Side-chain preferences of a minibinder against a Rhodobacterales isomerase

The starting design is a 64-residue minibinder, modelled with one loop and its flanking strands laid against a peptidyl-prolyl cis-trans isomerase from Rhodobacterales.

Target sequence: MRKLVLLLSLAAASPALATGLDIQIQGEAQGTVHVDLFEDVAPNHVERITALAERGAYDGVAFHRVIEGFMAQTGDVQYGKVEGGDMSRAGFGGSDLPDLEQEFSDRPFTRGTVGMARSGASVDSANSQFFIMFNSAPHLDGQYTVVGEVTEGMEIIDEVKRGAGQSGAVSGAPDIMESVTVTD

Starting design: MLIKLDNGDYELYEYVDEEGETAEPKLKIHKNEDGTYLAETVRSYSFWIYDSVEEAVEDYLASR

Backbone model:
């Protein structure tokens, strides 16, 4: 006659908290871009990006490779700064933190998707560089780590200075991420 | 020097040493299912989608 049912209600579902970035863009494009970061998809990549942002490592970093109809690439914290870097080597650098193992997912690369760059040497070579898609590129699906998406200001990304030819290397004065701030 | 691998991918080298051992490639090129190509640099963080291997090689050589 004694029925003791201990209802252990483990934690009510918390609202989904989206870690994000506020990116202040300066140059030919100007304004604030909001990026939602996908902690559930790419936790180690999101941790890397937020750690670098919190240290100011992304502040002043250029969009160094921008290909019309494809993507805008940034995040070379070593060389990709107009002040204190070496723009002739932009795209070759990363942070002094270790490379990251891939965090491939089923998320597709569509307009506004933020992906993590890596070298052809290894799928586990991502470090600090990332790119923002202008258009769908399904050939990247499962080949590159999706880290987030642009939720506001994609029209500002649309105005980022394009590079020359197929290489997409930006010449002259690039657009920069004047500041990159982690948001909750 | 462009080398086709057994799996159908390509690798681009600037030279092969005198011992016949290939140095690290400069570019890796993967053929996608739709007949396009994903080209990736080895010592940097660049990548592209091309319609042909020839286009990928020409653009790499022009930009180095």

The binder's loop, residues 42 to 47, makes backbone hydrogen bonds to the target's R65, Q73, G91 and S119. To one side, binder N32, D34 and T36 gather around target H139, while the binder's helix reaches target Q166. All structures and outcomes here are computed, so any statement about binding is a prediction rather than a measurement. Each mutant is built on, and compared with, the best design so far, called the incumbent. Mutations are always in the binder, and residues numbered 65 or higher belong to the target.

(1) Y45N+I49A shortens the loop tyrosine, which lies against target F92, A117, R118 and Q129, and the strand isoleucine, which meets F70 and H139. The modelled interface deteriorates sharply. No reliable placement of the binder emerges, probably because too much buried surface is gone, though the two losses cannot be separated.

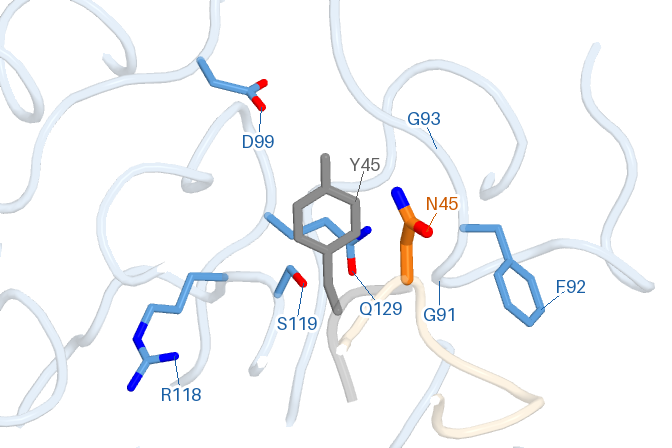
Y45N is shown with target G91, F92, G93, D99, R118, S119 and Q129, with the old side chain gray, the new one orange and target residues blue. Only one of the repeated predictions is pictured each time, with dashes for its possible hydrogen bonds; some don't hold up in repeat predictions, and the text doesn't count them.

(2) L5F+W48G alters a strand leucine with no lasting target contact and a strand tryptophan hydrogen-bonded to the backbone of target Q166 and S167. The modelled interface improves, and this mutant becomes the incumbent. F5 stays clear of the target and G48 only grazes F70, but binder D59 now touches S167 and bonds to its backbone. Removing the indole may let the helix settle closer, although F5 could also contribute through the fold.

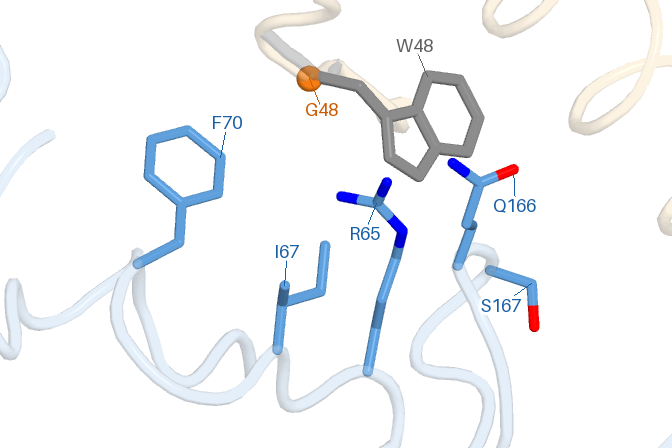
W48G is shown with target R65, I67, F70, Q166 and S167.

(3) I49D+D59Y replaces the isoleucine against target F70 and H139 and the helix aspartate bonded to S167. A large deterioration of the modelled interface follows. D49 hydrogen-bonds to H139, but binder D34 and T36 lose their bonds to that histidine, and Y59 keeps only Q166. A carboxylate probably suits the face of F70 poorly and may disturb the polar network nearby.

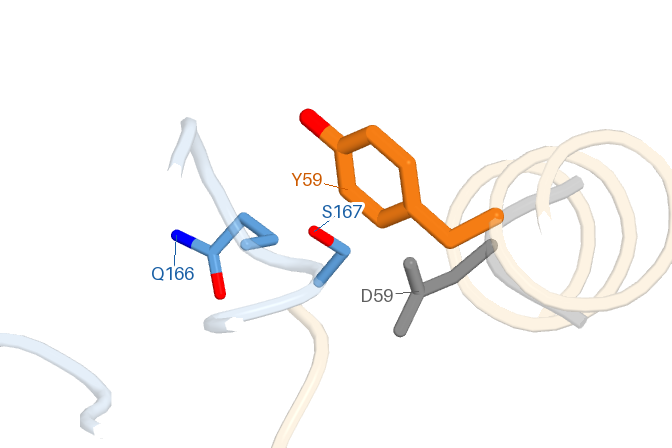
D59Y is shown with target Q166 and S167.

(4) E40H+S44H changes a strand glutamate, salt-bridged to target R118 and hydrogen-bonded to Y144, and a loop serine beside F92. The modelled interface deteriorates greatly. H40 still bonds to Y144 and H44 touches G91 and F92, but the salt bridge is gone. A mostly neutral histidine cannot balance the arginine's charge, which plausibly explains part of the loss.

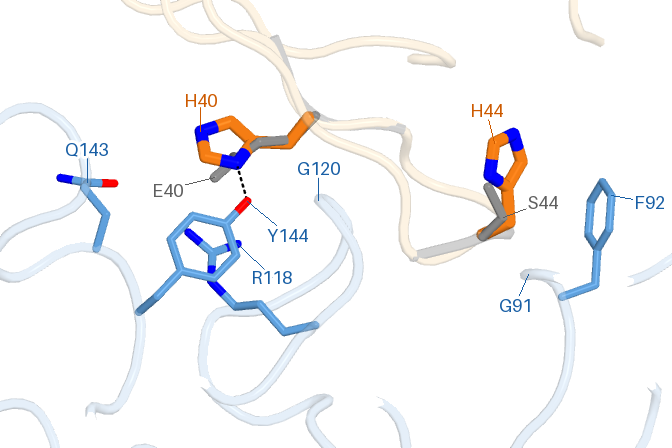
E40H and S44H are shown with target G91, F92, R118, G120, Q143 and Y144.

(5) Y45E+D59T exchanges the tyrosine lying between target F92 and R118, along with the aspartate at Q166 and S167. Here the modelled interface deteriorates severely, leaving the binder's position uncertain. Despite the nearby arginine, glutamate may be too polar for the tyrosine's place, and threonine may not reach S167.

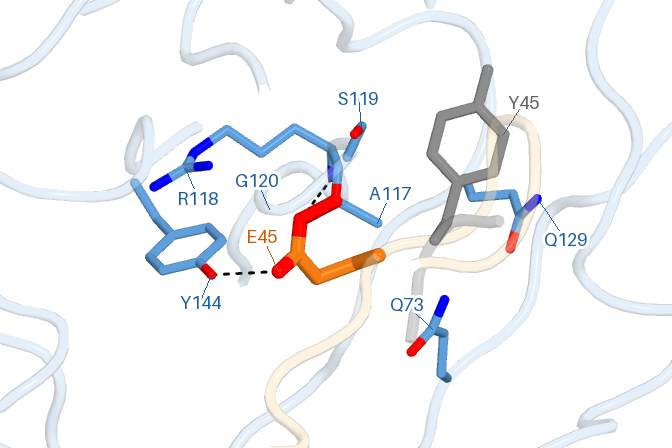
Y45E is shown with target Q73, A117, R118, S119, G120, Q129 and Y144.

(6) I49E+E55S acts on the isoleucine at target F70 and H139 and on a helix glutamate that only brushes Q166. The result is a steep deterioration of the modelled interface. E49 keeps F70 but leaves H139, while S55 remains marginal. As with I49D, the likelier cause is a charge placed against a nonpolar patch.

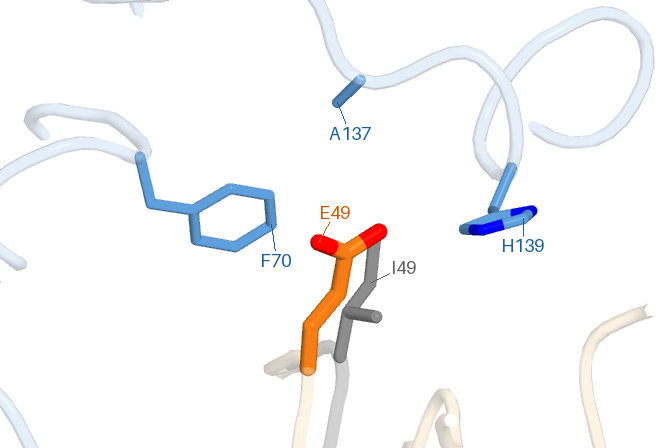
I49E is shown with target F70, A137 and H139.

(7) L38M+R43K substitutes a strand leucine at the fringe of target H139, L140 and Y144 and a loop arginine that skims F92. The modelled interface deteriorates. M38 rests more fully on H139 and L140, K43 stays peripheral, and binder D34 loses close contact with H139. Methionine may crowd the histidine, but the contacts give no firm explanation.

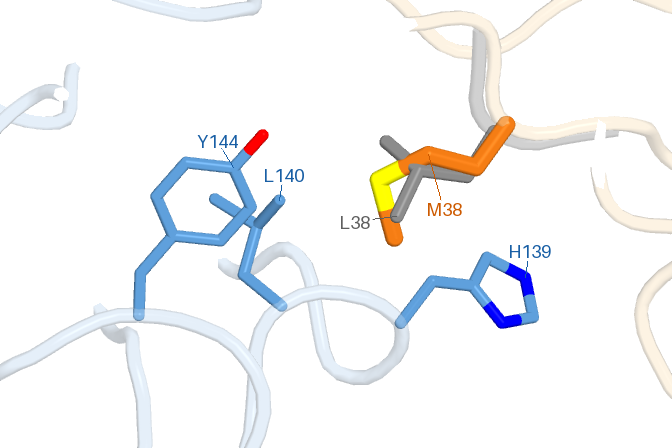
L38M is shown with target H139, L140 and Y144.

(8) Y45W+F47N changes both loop aromatics: the tyrosine by target F92 and R118, and the phenylalanine enclosed by F70, M71, F131, L140 and Y144. The modelled interface deteriorates drastically, and no dependable binding arrangement is found. Asparagine would leave a hydrophobic pocket underfilled, and tryptophan may fit the neighbouring site badly.

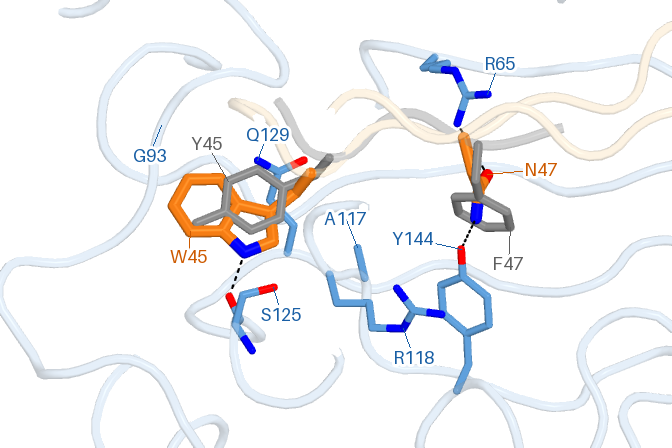
Y45W and F47N are shown with target R65, G93, A117, R118, S125, Q129 and Y144.

(9) N32H+F47W enlarges a strand asparagine touching target H139 and the phenylalanine in that pocket. For this pair, the deterioration of the modelled interface is large. H32 still touches H139, and W47 retains the backbone bond to R65, but its ring trades M71 and L140 for Q73 and A117. The shift suggests that indole is too big to sit as phenylalanine does.

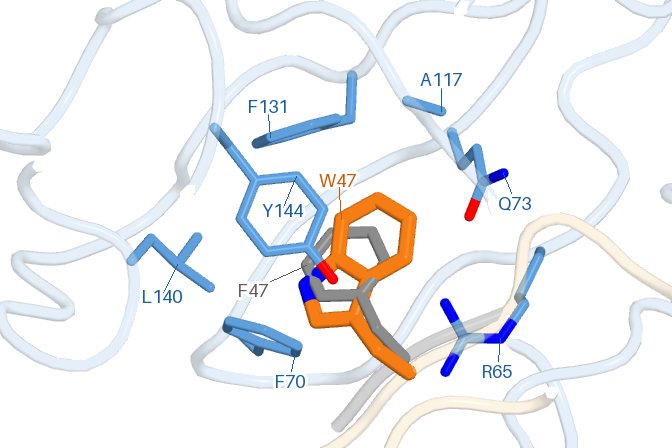
F47W is shown with target R65, F70, Q73, A117, F131, L140 and Y144.

(10) T41P+R43E replaces a strand threonine, whose backbone bonds to that of target G120, and the arginine at the edge of F92. The modelled interface improves, making this mutant the incumbent. P41 preserves the bond, E43 remains peripheral, and binder F47 lets go of M71. These contacts do not explain the gain. Proline may stiffen the entry to the loop, or the charge reversal may suit a site containing R65 and R118.

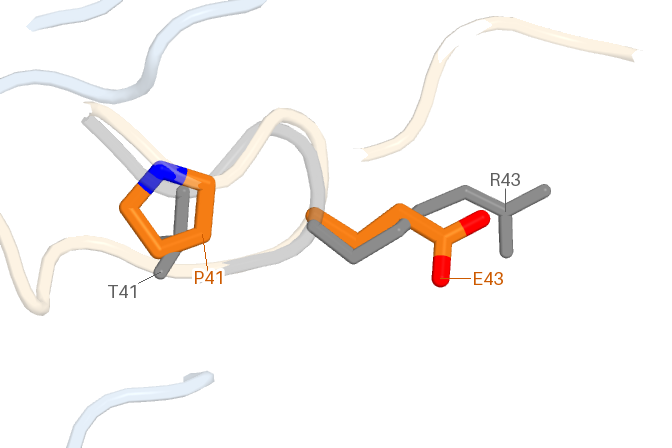
T41P and R43E are shown, with no target residue near enough to draw.

(11) K28L+S44Y swaps a strand lysine hydrogen-bonded to the backbone of target G120 and the serine next to F92. This time the modelled interface deteriorates. L28 and Y44 keep the same neighbours, and binder V42 gains a backbone bond to A121, but leucine cannot replace the lysine's hydrogen bond. That loss, or extra bulk at position 44, may outweigh the gain.

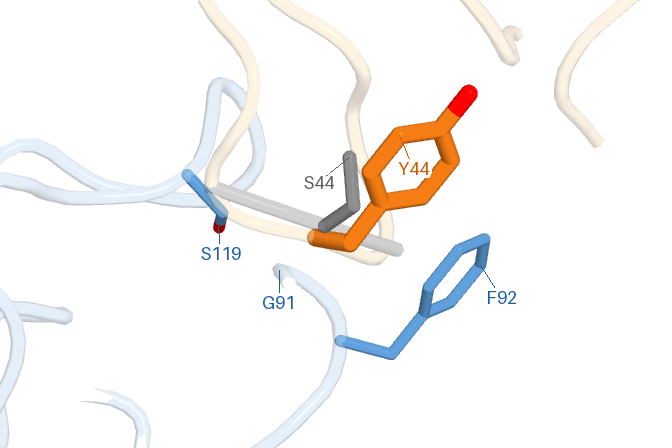
S44Y is shown with target G91, F92 and S119.

(12) Y45L+D59Q alters the tyrosine against target F92 and the aspartate bonded to S167. The modelled interface deteriorates, though less than with the earlier mutants at position 45. Q59 reproduces the aspartate's contacts, and L45 holds the backbone bonds to Q73 and G91 while exchanging F92 for S119. Leucine seems to supply some of the needed nonpolar bulk without the ring's reach.

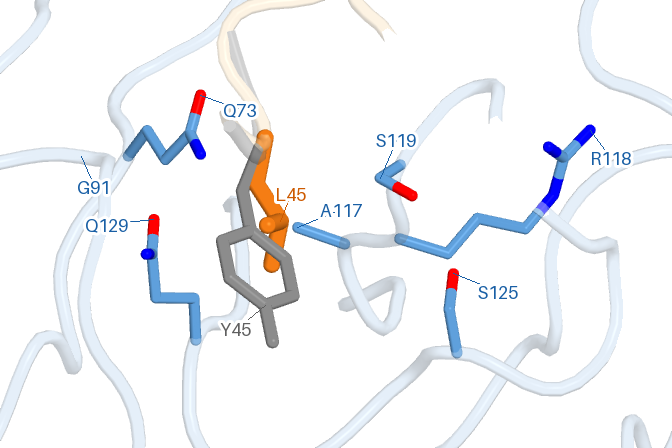
Y45L is shown with target Q73, G91, A117, R118, S119, S125 and Q129.

(13) L38I+E55Y changes two marginal residues, the leucine near target H139, L140 and Y144 and the glutamate near Q166. The modelled interface is essentially unchanged, so the incumbent stays. I38 now meets H139 and Y55 meets Q166, while binder I49 parts from H139. The gains and the loss may simply cancel.

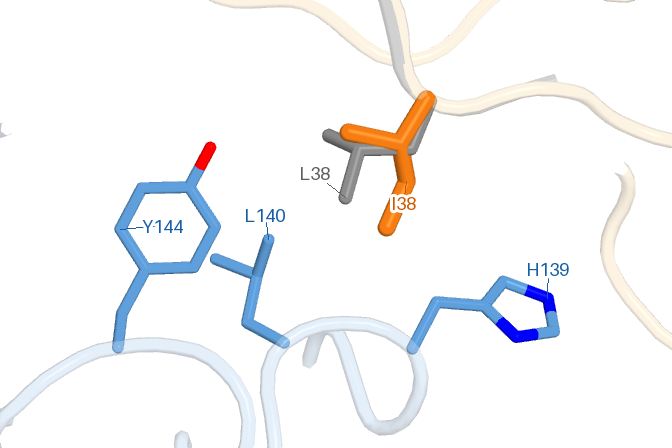
L38I is shown with target H139, L140 and Y144.

(14) E40Y+F47Y puts tyrosine in place of the glutamate paired with target R118 and Y144 and of the phenylalanine in the pocket. The modelled interface deteriorates by a wide margin. Y47 keeps the phenylalanine's contacts, whereas Y40 loses both polar links and lies against G120. As with E40H, the missing salt bridge is a likely cause, though burying a hydroxyl at position 47 could add to it.

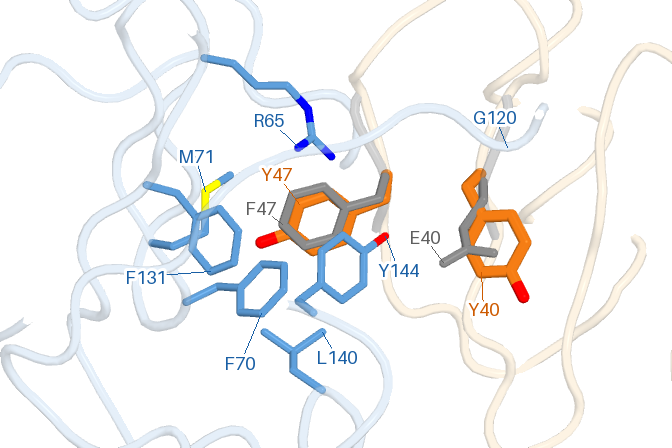
F47Y and E40Y are shown with target R65, F70, M71, G120, F131, L140 and Y144.

(15) Y45D+G48Y replaces the tyrosine beside target F92 and the glycine that lightly contacts R65 and F70. A major deterioration of the modelled interface results. D45 keeps its backbone bonds and adds a hydrogen bond to the S119 backbone, but loses F92. Y48 reaches I67, Q166 and S167, while binder D59 loses some contact with S167. Both the missing ring at 45 and renewed crowding at 48 may matter.

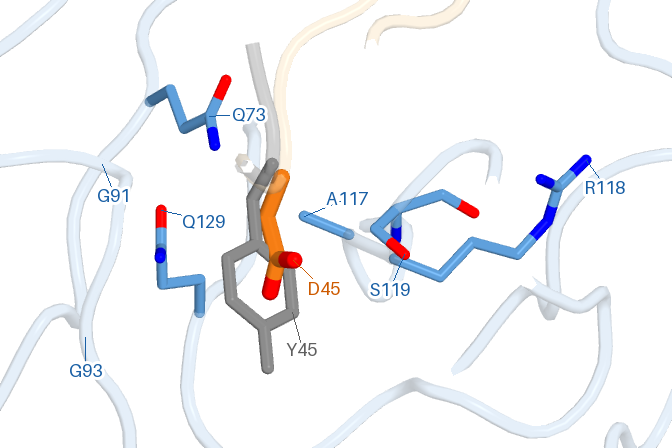
Y45D is shown with target Q73, G91, G93, A117, R118, S119 and Q129.

(16) L38F+D59E enlarges the leucine bordering target H139, L140 and Y144 and lengthens the aspartate at Q166 and S167. The modelled interface deteriorates. F38 makes fuller contact with those neighbours, but binder D34 loosens against H139, and E59 gives up Q166 and the hydrogen bond to S167. The added nonpolar contact apparently fails to repay these losses.

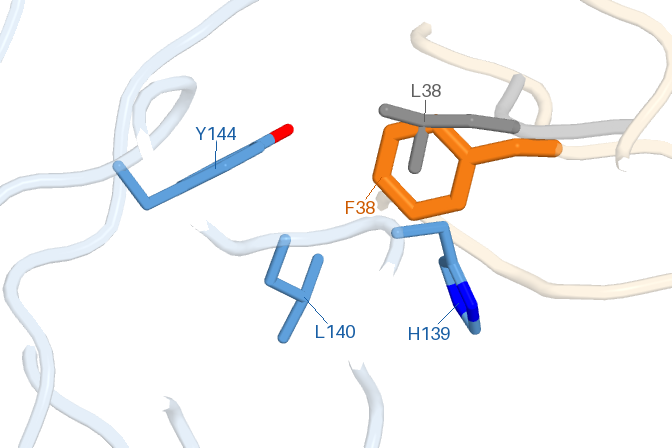
L38F is shown with target H139, L140 and Y144.

The best design overall is mutant 10, which carries L5F+W48G+T41P+R43E. Its modelled interface is confidently predicted and greatly improved over the start.

Final design: MLIKFDNGDYELYEYVDEEGETAEPKLKIHKNEDGTYLAEPVESYSFGIYDSVEEAVEDYLASR

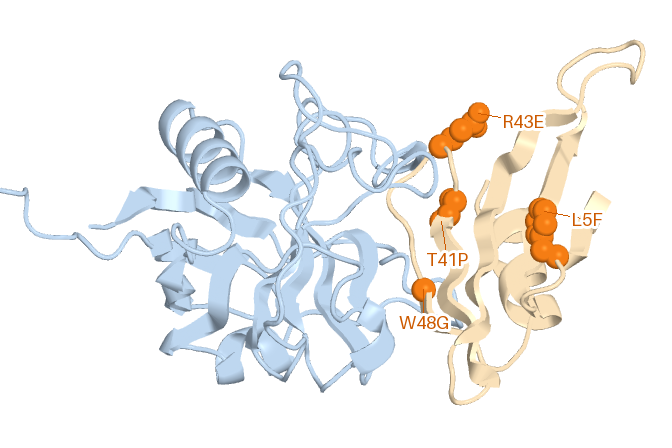
The final complex is shown with the target pale blue, the binder pale orange and the side chains that differ from the start as orange spheres.

Because the mutations came in pairs, single-position preferences remain inferences. The predictions favor a binder loop that hydrogen-bonds through its backbone to target R65, Q73, G91 and S119, with phenylalanine at 47 in the pocket of F70, F131, L140 and Y144, and tyrosine at 45 against F92 and R118. Around these, they favor glutamate at 40 for R118 and Y144, isoleucine at 49 for F70 and H139, lysine at 28 for G120, and an undisturbed polar group of N32, D34 and T36 at H139. Glycine at 48 with aspartate at 59 appears to suit Q166 and S167, and proline at 41 and glutamate at 43 are favored as a pair. The changes to avoid, on these predictions, are acids at 45 or 49, loss of the charge at 40, a polar or larger residue at 47, and added bulk at 38, 44 or 48, even where it creates new contacts.